Designing an antibody against ribonuclease VapC9

Our target is ribonuclease VapC9, with this sequence: MTYAILDTNFILSCIRKKIDFFNDIKMMGLKIIIPIQVLDEVRRLSMTAKGKFKDEARLALSLMEKNEFKRVDLYMKNVDNGIVKIAEDNRSYIVATLDREIKNKIKNRKLVIRGEKELEIV

We start from this antibody Fv, its heavy (H:) and light (L:) chains each numbered sequentially: VH: EVQLVESGGGLVQPGGSLRLSCVASGLNFGIYVVSWVRQAPGKGLEWVSAISGDGSTTYYSDSVKGRFTISRDSSMNTLYLQMDSLRVEDTAVYFCARHSPVLYDKPGILTVYLKYWGQGTLVTVSS VL: QSVVTQPPSVSAAPGQKVTISCSGGSFSSGGYYVSWYQQLPGTAPKLLIYDNDDRASGIPDRFSGSKSGTSATLDITGLQTGDEADYYCGTADYSTLRWVFGGGTKLTVL

Predicted structure:
Amino acid sequence: MTYAILDTNFILSCIRKKIDFFNDIKMMGLKIIIPIQVLDEVRRLSMTAKGKFKDEARLALSLMEKNEFKRVDLYMKNVDNGIVKIAEDNRSYIVATLDREIKNKIKNRKLVIRGEKELEIV
Amino acid sequence: EVQLVESGGGLVQPGGSLRLSCVASGLNFGIYVVSWVRQAPGKGLEWVSAISGDGSTTYYSDSVKGRFTISRDSSMNTLYLQMDSLRVEDTAVYFCARHSPVLYDKPGILTVYLKYWGQGTLVTVSS
Amino acid sequence: QSVVTQPPSVSAAPGQKVTISCSGGSFSSGGYYVSWYQQLPGTAPKLLIYDNDDRASGIPDRFSGSKSGTSATLDITGLQTGDEADYYCGTADYSTLRWVFGGGTKLTVL
Repeated sequence: MTYAILDTNFILSCIRKKIDFFNDIKMMGLKIIIPIQVLDEVRRLSMTAKGKFKDEARLALSLMEKNEFKRVDLYMKNVDNGIVKIAEDNRSYIVATLDREIKNKIKNRKLVIRGEKELEIV
Repeated sequence: EVQLVESGGGLVQPGGSLRLSCVASGLNFGIYVVSWVRQAPGKGLEWVSAISGDGSTTYYSDSVKGRFTISRDSSMNTLYLQMDSLRVEDTAVYFCARHSPVLYDKPGILTVYLKYWGQGTLVTVSS
Repeated sequence: QSVVTQPPSVSAAPGQKVTISCSGGSFSSGGYYVSWYQQLPGTAPKLLIYDNDDRASGIPDRFSGSKSGTSATLDITGLQTGDEADYYCGTADYSTLRWVFGGGTKLTVL
């Protein structure tokens, strides 16, 4: 069974668009990895962001408490570079990201948001 | 293409020394744990040693502790095994293997496996 | 090291099924995962199964793993002569990074 590794913007965009990404990724036959550094970013936003962004981060944390996923340490403060590195080292990982720079740097399959509500592997 | 290539094996007398190397291409050892695993002729696999991704922590089986030293170079693409005070029972094919990423399933629960293997280098210890 | 036990050999005809068991004291604690490795004659080991029941990339679905309590199994269905190999289970105590392999099982396809 293949892993999808999620970045922060993918998670928050799914929350914003009301996509149940935990369920949808599971139904695609994928397991979820969330980097510890991504979890830390979401926690910081839940405490320091304003308005809607704070609410989105808090909802993301609540969903994480209710769902199963695996965690990985990137051993880097720069999350984008850490995701590129782990993706290069693990060619089977699907990378769930909206960041064009990350997408262009890796050869892995990508999990993207299509339209307003759908996840697609490209 | 990912390859791990071991070298440095050969014939040595008991009490002698050898240094094995493993060079990775198509992947970086990076932050991943890397191990040596050996297989004596006609026998099963035996884990020998491991080194953490940053090189700060080393682990040894009881059969080699005190005689073997695992290390890695600053490029993080080469793994070494210094074998001293060799014995006949150290005769084996020695494989290097890079671990999968360590994944945390739940607090206190980890998963890891030996994802990439080299083809091995033969060490023969004989008088 | 904890002893992990496999049958030393199994055999069956082409097209049939075999089951290879893996058990030992190391599997009695929660949080340990089992992986399975195939070693064809004269070659290096190759990962077959990880995380108890997940197939590595390129491994056909006639190879399957499971784990229950203190034991794990590898099932091979639709046996082919190319499946003749040694099969090893393995696990790690990640607090110490010590690996333990089973003794290996020689599969003969008659």

Every structure and every change in binding here comes from computer prediction, with nothing measured at the bench.

Our first step combines H:P101Y, L:D54S and L:R55G. The proline, in CDR-H3, rests against N90 and Y93 of the target, whose residues carry no prefix. In CDR-L2, L:D54 lies against M1 and forms a salt bridge with K31, while L:R55 only grazes M1. The combination is predicted to render the binder far less potent at binding the target. No reliable placement of the antibody emerges, so we have no new contacts to inspect. Replacing a compact, rigid proline could disturb the loop, and serine gives up a charge pair, but we cannot separate those effects. The starting antibody remains our working design.

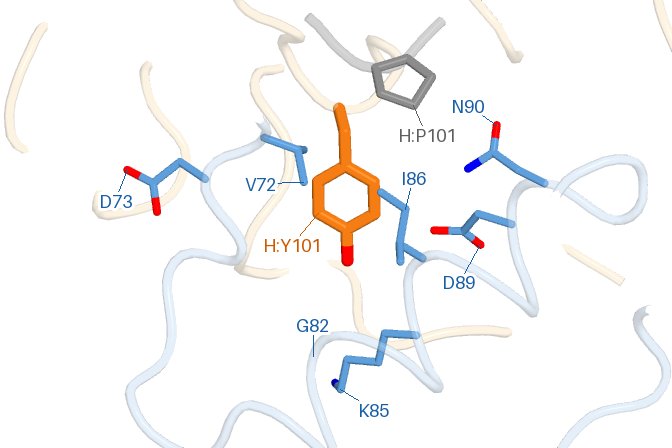
H:P101Y near target I86, D89 and N90, with the old side chain gray, the new one orange and target residues blue, as in all the close-ups. Here and below, any dashes link polar atoms that lie close in one sampled model; a bond that most other predictions lack is treated as absent in the text.

Next comes H:V102F alone. This CDR-H3 valine makes only glancing contact with R71 and V72. The model says the mutation greatly weakens the interface, and again it cannot settle on a bound arrangement. So little contact hardly explains so large a loss; perhaps the aromatic ring alters how the loop presents its neighboring residues. We keep the valine.

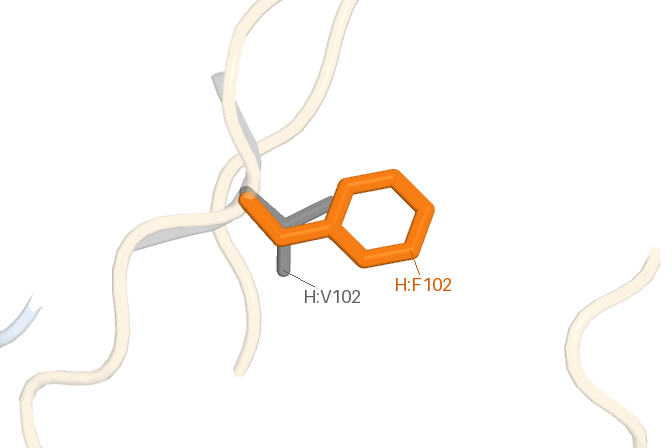
H:V102F, with no target residue near enough to be drawn.

Now we pair H:D54S in CDR-H2 with H:K106R in CDR-H3. Neither original residue has a steady contact with the target. This variant is a keeper, predicted to bind better, and it becomes the working design. H:S54 still makes no steady contact, and H:R106 just brushes R71. The contacts offer no real explanation, and we cannot tell which mutation deserves the credit.

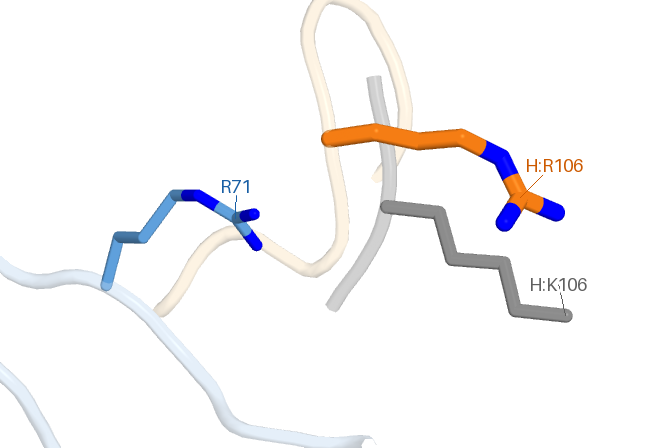
H:K106R beside target R71.

On that background we try H:D105G, H:Y116I and L:Y50R. H:D105 forms a salt bridge with K70 and a backbone hydrogen bond to R71. H:Y116 skims D89, and the framework residue L:Y50 hydrogen-bonds to the backbone of M1. With these mutations, the binder is expected to bind much less avidly, and the prediction yields no trustworthy complex. Glycine removes a negative charge and loosens the loop, while arginine adds a positive charge near a lysine-bearing surface. Either could hurt, and we discard the set.

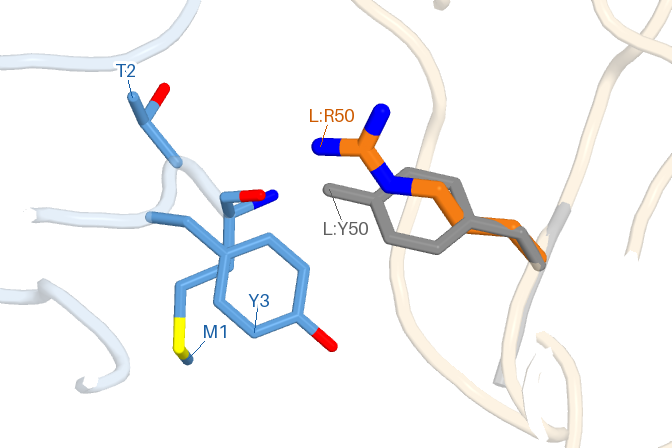
L:Y50R laid onto the earlier design's pose, near target M1, T2 and Y3.

The next step is a subtle one, L:D51N. This CDR-L2 aspartate hydrogen-bonds to Y3. For L:D51N, predicted binding is far lower, with no dependable docking. Asparagine is almost the same size and can still form hydrogen bonds, but it is neutral and a weaker acceptor. With K31 and K70 nearby, the likely lesson is that the negative charge itself matters. The aspartate stays.

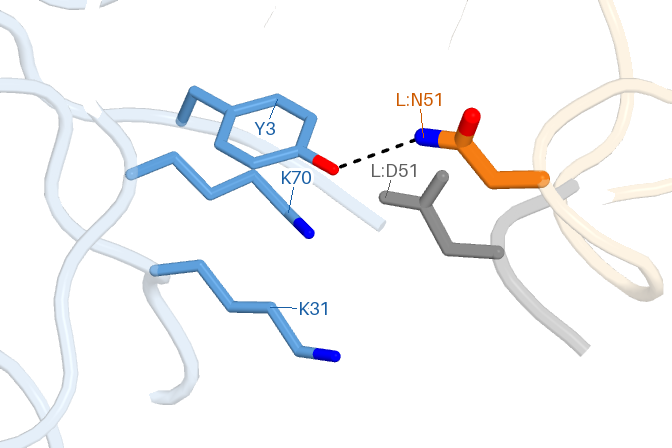
L:D51N among target Y3, K31 and K70.

We turn to H:Y32F, H:V102L and H:Y104F. In CDR-H1, H:Y32 leans on D89 and hydrogen-bonds to both D89 and N90. H:V102 lightly meets R71 and V72, and H:Y104 lies against R71, joined to it by a hydrogen bond between their backbones. Conservative as they look, the mutations together are a large predicted loss for binding, and the model finds no convincing fit. Phenylalanine lacks the hydroxyl, which probably matters more at H:32, since the backbone bond at H:104 does not need one. Leucine at H:102 is another suspect. We keep none of them.

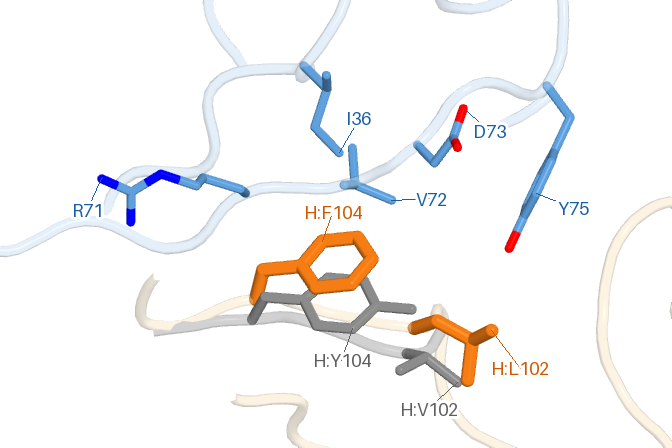
H:Y104F and H:V102L, with target I36, R71, V72, D73 and Y75.

Now consider H:F29L, H:V102A and L:D53S. H:F29, in CDR-H1, has no steady target contact; H:V102 grazes R71 and V72, and L:D53 grazes K31. In the prediction, these mutations render the binder much less potent. This time we have a complex to examine. H:L29 stays away from the target, H:A102 keeps the same faint contacts, and L:S53 loses touch with K31. Elsewhere, H:N28 gains a backbone hydrogen bond to D89, while H:P101 comes off Y93. That suggests a small rearrangement of the loops, though it does not identify the cause. The working design is unchanged.

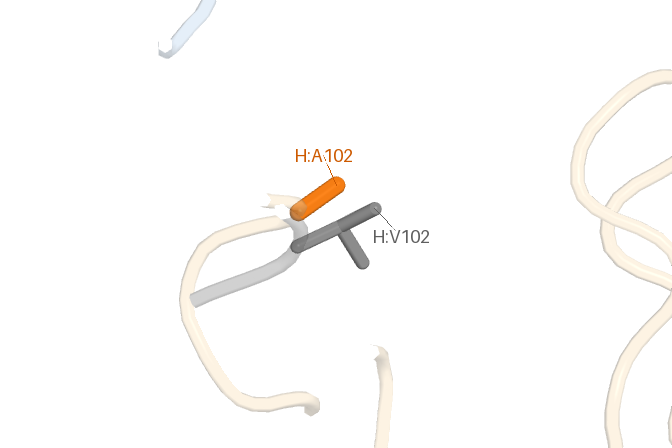
H:V102A, with no target residue within drawing range.

Then we try H:T111S, at a CDR-H3 threonine that sits against K70. The model says this leaves the interface about as strong as before. Serine still contacts K70, although the salt bridge from H:D105 to that lysine disappears. Apparently neither the threonine's methyl group nor that particular bridge is essential. With nothing gained, we retain threonine.

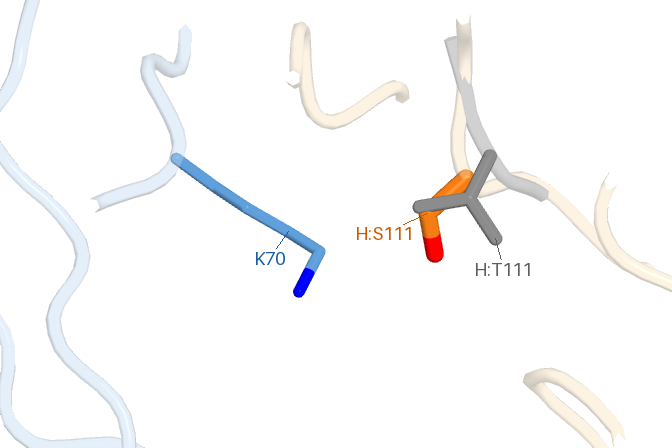
H:T111S next to target K70.

The following step brings together H:Y32G, H:R98T and H:P101W. H:Y32 and H:R98 each hydrogen-bond to D89 and N90, the arginine reaching D89 through the target's backbone, and H:P101 nestles against N90 and Y93. This variant is one to drop: it is predicted to bind far worse, with no credible bound structure. We have removed the polar side chains that hold this patch and put a bulky ring system in the proline's place. Any of the changes might be enough.

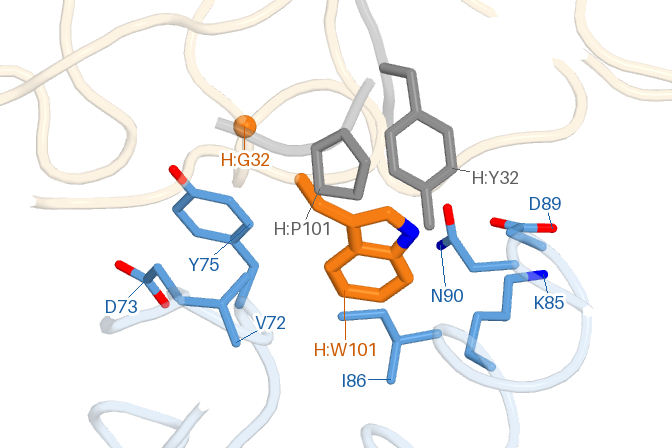
H:P101W and H:Y32G, with target residues including K85, I86, D89 and N90.

Next are H:N28T, H:I31Y and H:T111D. In CDR-H1, H:N28 brushes K85 and D89, and H:I31 rests on Y75; H:T111 lies against K70. With these mutations, the binder is predicted to bind more avidly, and we adopt them into the working design. H:T28 only skims K85, and H:Y31 keeps the contact with Y75, now ring against ring. H:D111 forms a salt bridge with K70 and a hydrogen bond to Y3. Meanwhile, H:D105 gives up its bridge to K70, and L:Y50 loses its bond to M1. An aspartate serving both a lysine and a tyrosine is an appealing explanation, but the gain belongs to the group.

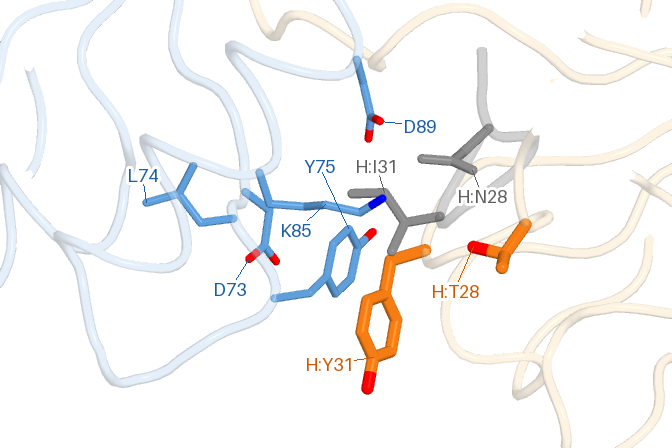
H:I31Y and H:N28T, with target residues including Y75, K85 and D89.

We now revisit H:F29L on its own. The phenylalanine still makes no steady contact with the target. For H:F29L, computed binding is higher, so it joins the working design. Leucine makes no steady contact either, but its neighbor H:T28 gains a hydrogen bond to K85. Plausibly the smaller side chain lets CDR-H1 settle differently. Notice that this mutation was part of an unfavorable combination on an earlier background: a group's result need not apply to each member.

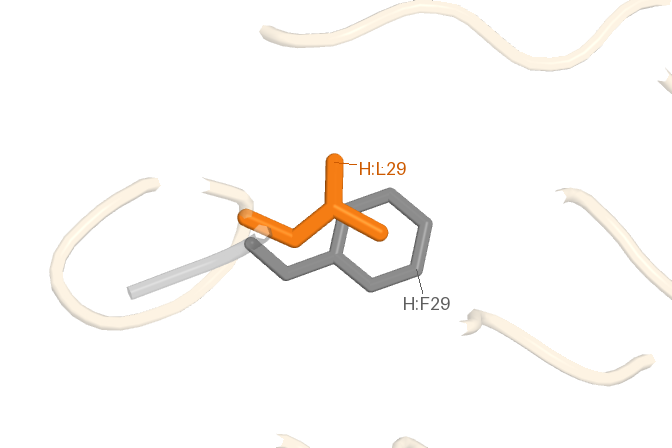
H:F29L, with no target residue close enough to appear.

Our next combination is H:S56R, H:K115Q and L:R98Y. H:S56 in CDR-H2 and L:R98 in CDR-L3 have no steady target contact, and H:K115 just reaches N90. The set is predicted to be roughly binding-neutral. H:Q115 keeps that light touch, and the others remain uninvolved. These peripheral positions seem tolerant, but we carry nothing forward.

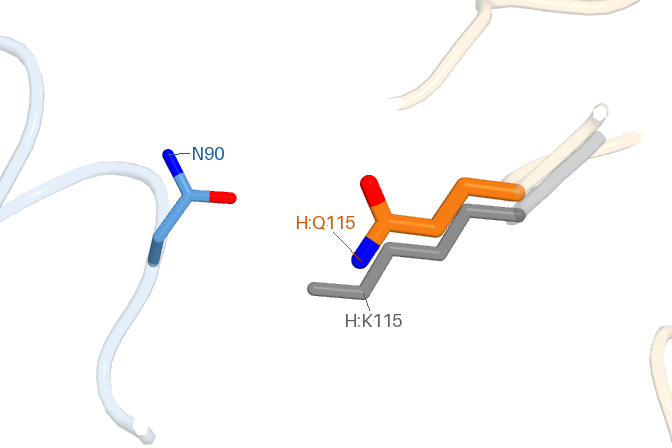
H:K115Q near target N90.

Here is H:V102A, this time alone. The valine still has only marginal contact with R71 and V72. The mutation is expected to render the binder far less potent. Alanine retains a faint contact with V72, but the antibody shifts on the target and H:D111 loses its hydrogen bond to Y3. Since both larger and smaller replacements fare poorly, valine's size and branching may help hold CDR-H3 in shape. We keep it.

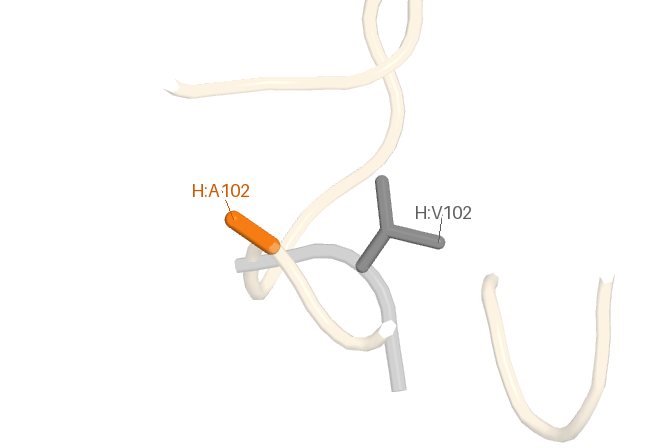
The single mutation H:V102A, with no target residue near enough to show.

We then combine H:Y31F, H:S54V and L:D54G. H:Y31 lies against Y75 and M76, and H:S54 by now also rests on Y75. L:D54 contacts M1, hydrogen-bonds to its backbone and forms a salt bridge with K31. The model says these mutations greatly weaken the interface. H:F31 touches Y75 and K85 but no longer M76, H:V54 stays on Y75, and L:G54 is left with only a trace of contact with M1. Losing the aspartate's interactions is the most obvious explanation, though it is not isolated. We reject the set.

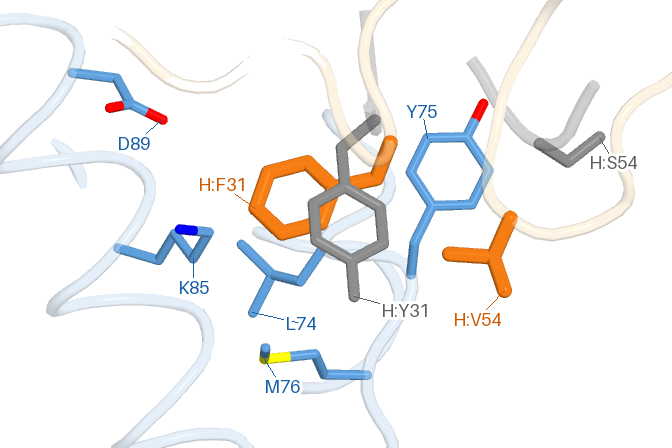
H:Y31F and H:S54V, with target residues including Y75, M76 and K85.

Our best design therefore carries H:N28T, H:F29L, H:I31Y, H:D54S, H:K106R and H:T111D, with the light chain unchanged. It is predicted to bind far better than the start, through a confidently modelled interface. Its sequence is: VH: EVQLVESGGGLVQPGGSLRLSCVASGLTLGYYVVSWVRQAPGKGLEWVSAISGSGSTTYYSDSVKGRFTISRDSSMNTLYLQMDSLRVEDTAVYFCARHSPVLYDRPGILDVYLKYWGQGTLVTVSS VL: QSVVTQPPSVSAAPGQKVTISCSGGSFSSGGYYVSWYQQLPGTAPKLLIYDNDDRASGIPDRFSGSKSGTSATLDITGLQTGDEADYYCGTADYSTLRWVFGGGTKLTVL

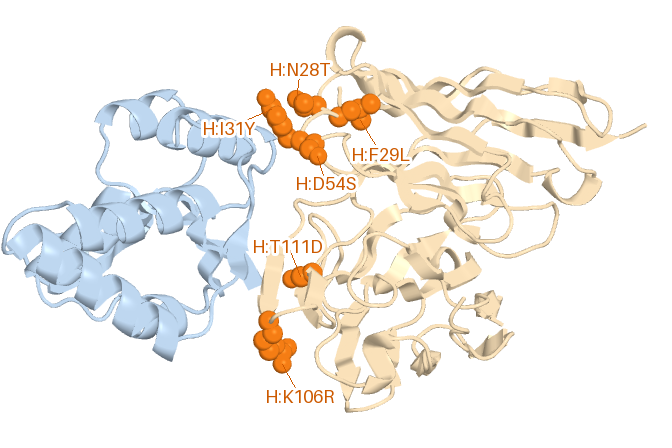
The whole final complex, with the target pale blue, the binder pale orange and the side chains that differ from the start as orange spheres.

So what does this target want? Around Y3, K31 and K70, the predictions favor aspartates that can pair with a lysine and accept a hydrogen bond: L:D51, L:D54 and H:D111. The evidence is cleanest at L:51, where even asparagine falls short. In the middle, the modelled interface rests on hydrophobic H:L103 against Y3, I33, K70 and V72, a residue we never varied, and on H:Y104 against I36 and R71, with its backbone bond to R71.

Along the helix and adjoining loops, the predictions favor compact H:P101 against I86 and N90, and hydroxyl-bearing side chains at H:32 for D89 and N90 and at H:28 for K85. Tyrosine at H:31 suits Y75 and M76, and leucine at H:29 seems to help from behind. The predictions argue against neutralizing the light chain's interface aspartates or resizing H:V102, however little it touches. On the weaker evidence of combined mutations, they also discourage large aromatics at H:101 and giving up the tyrosine at H:32.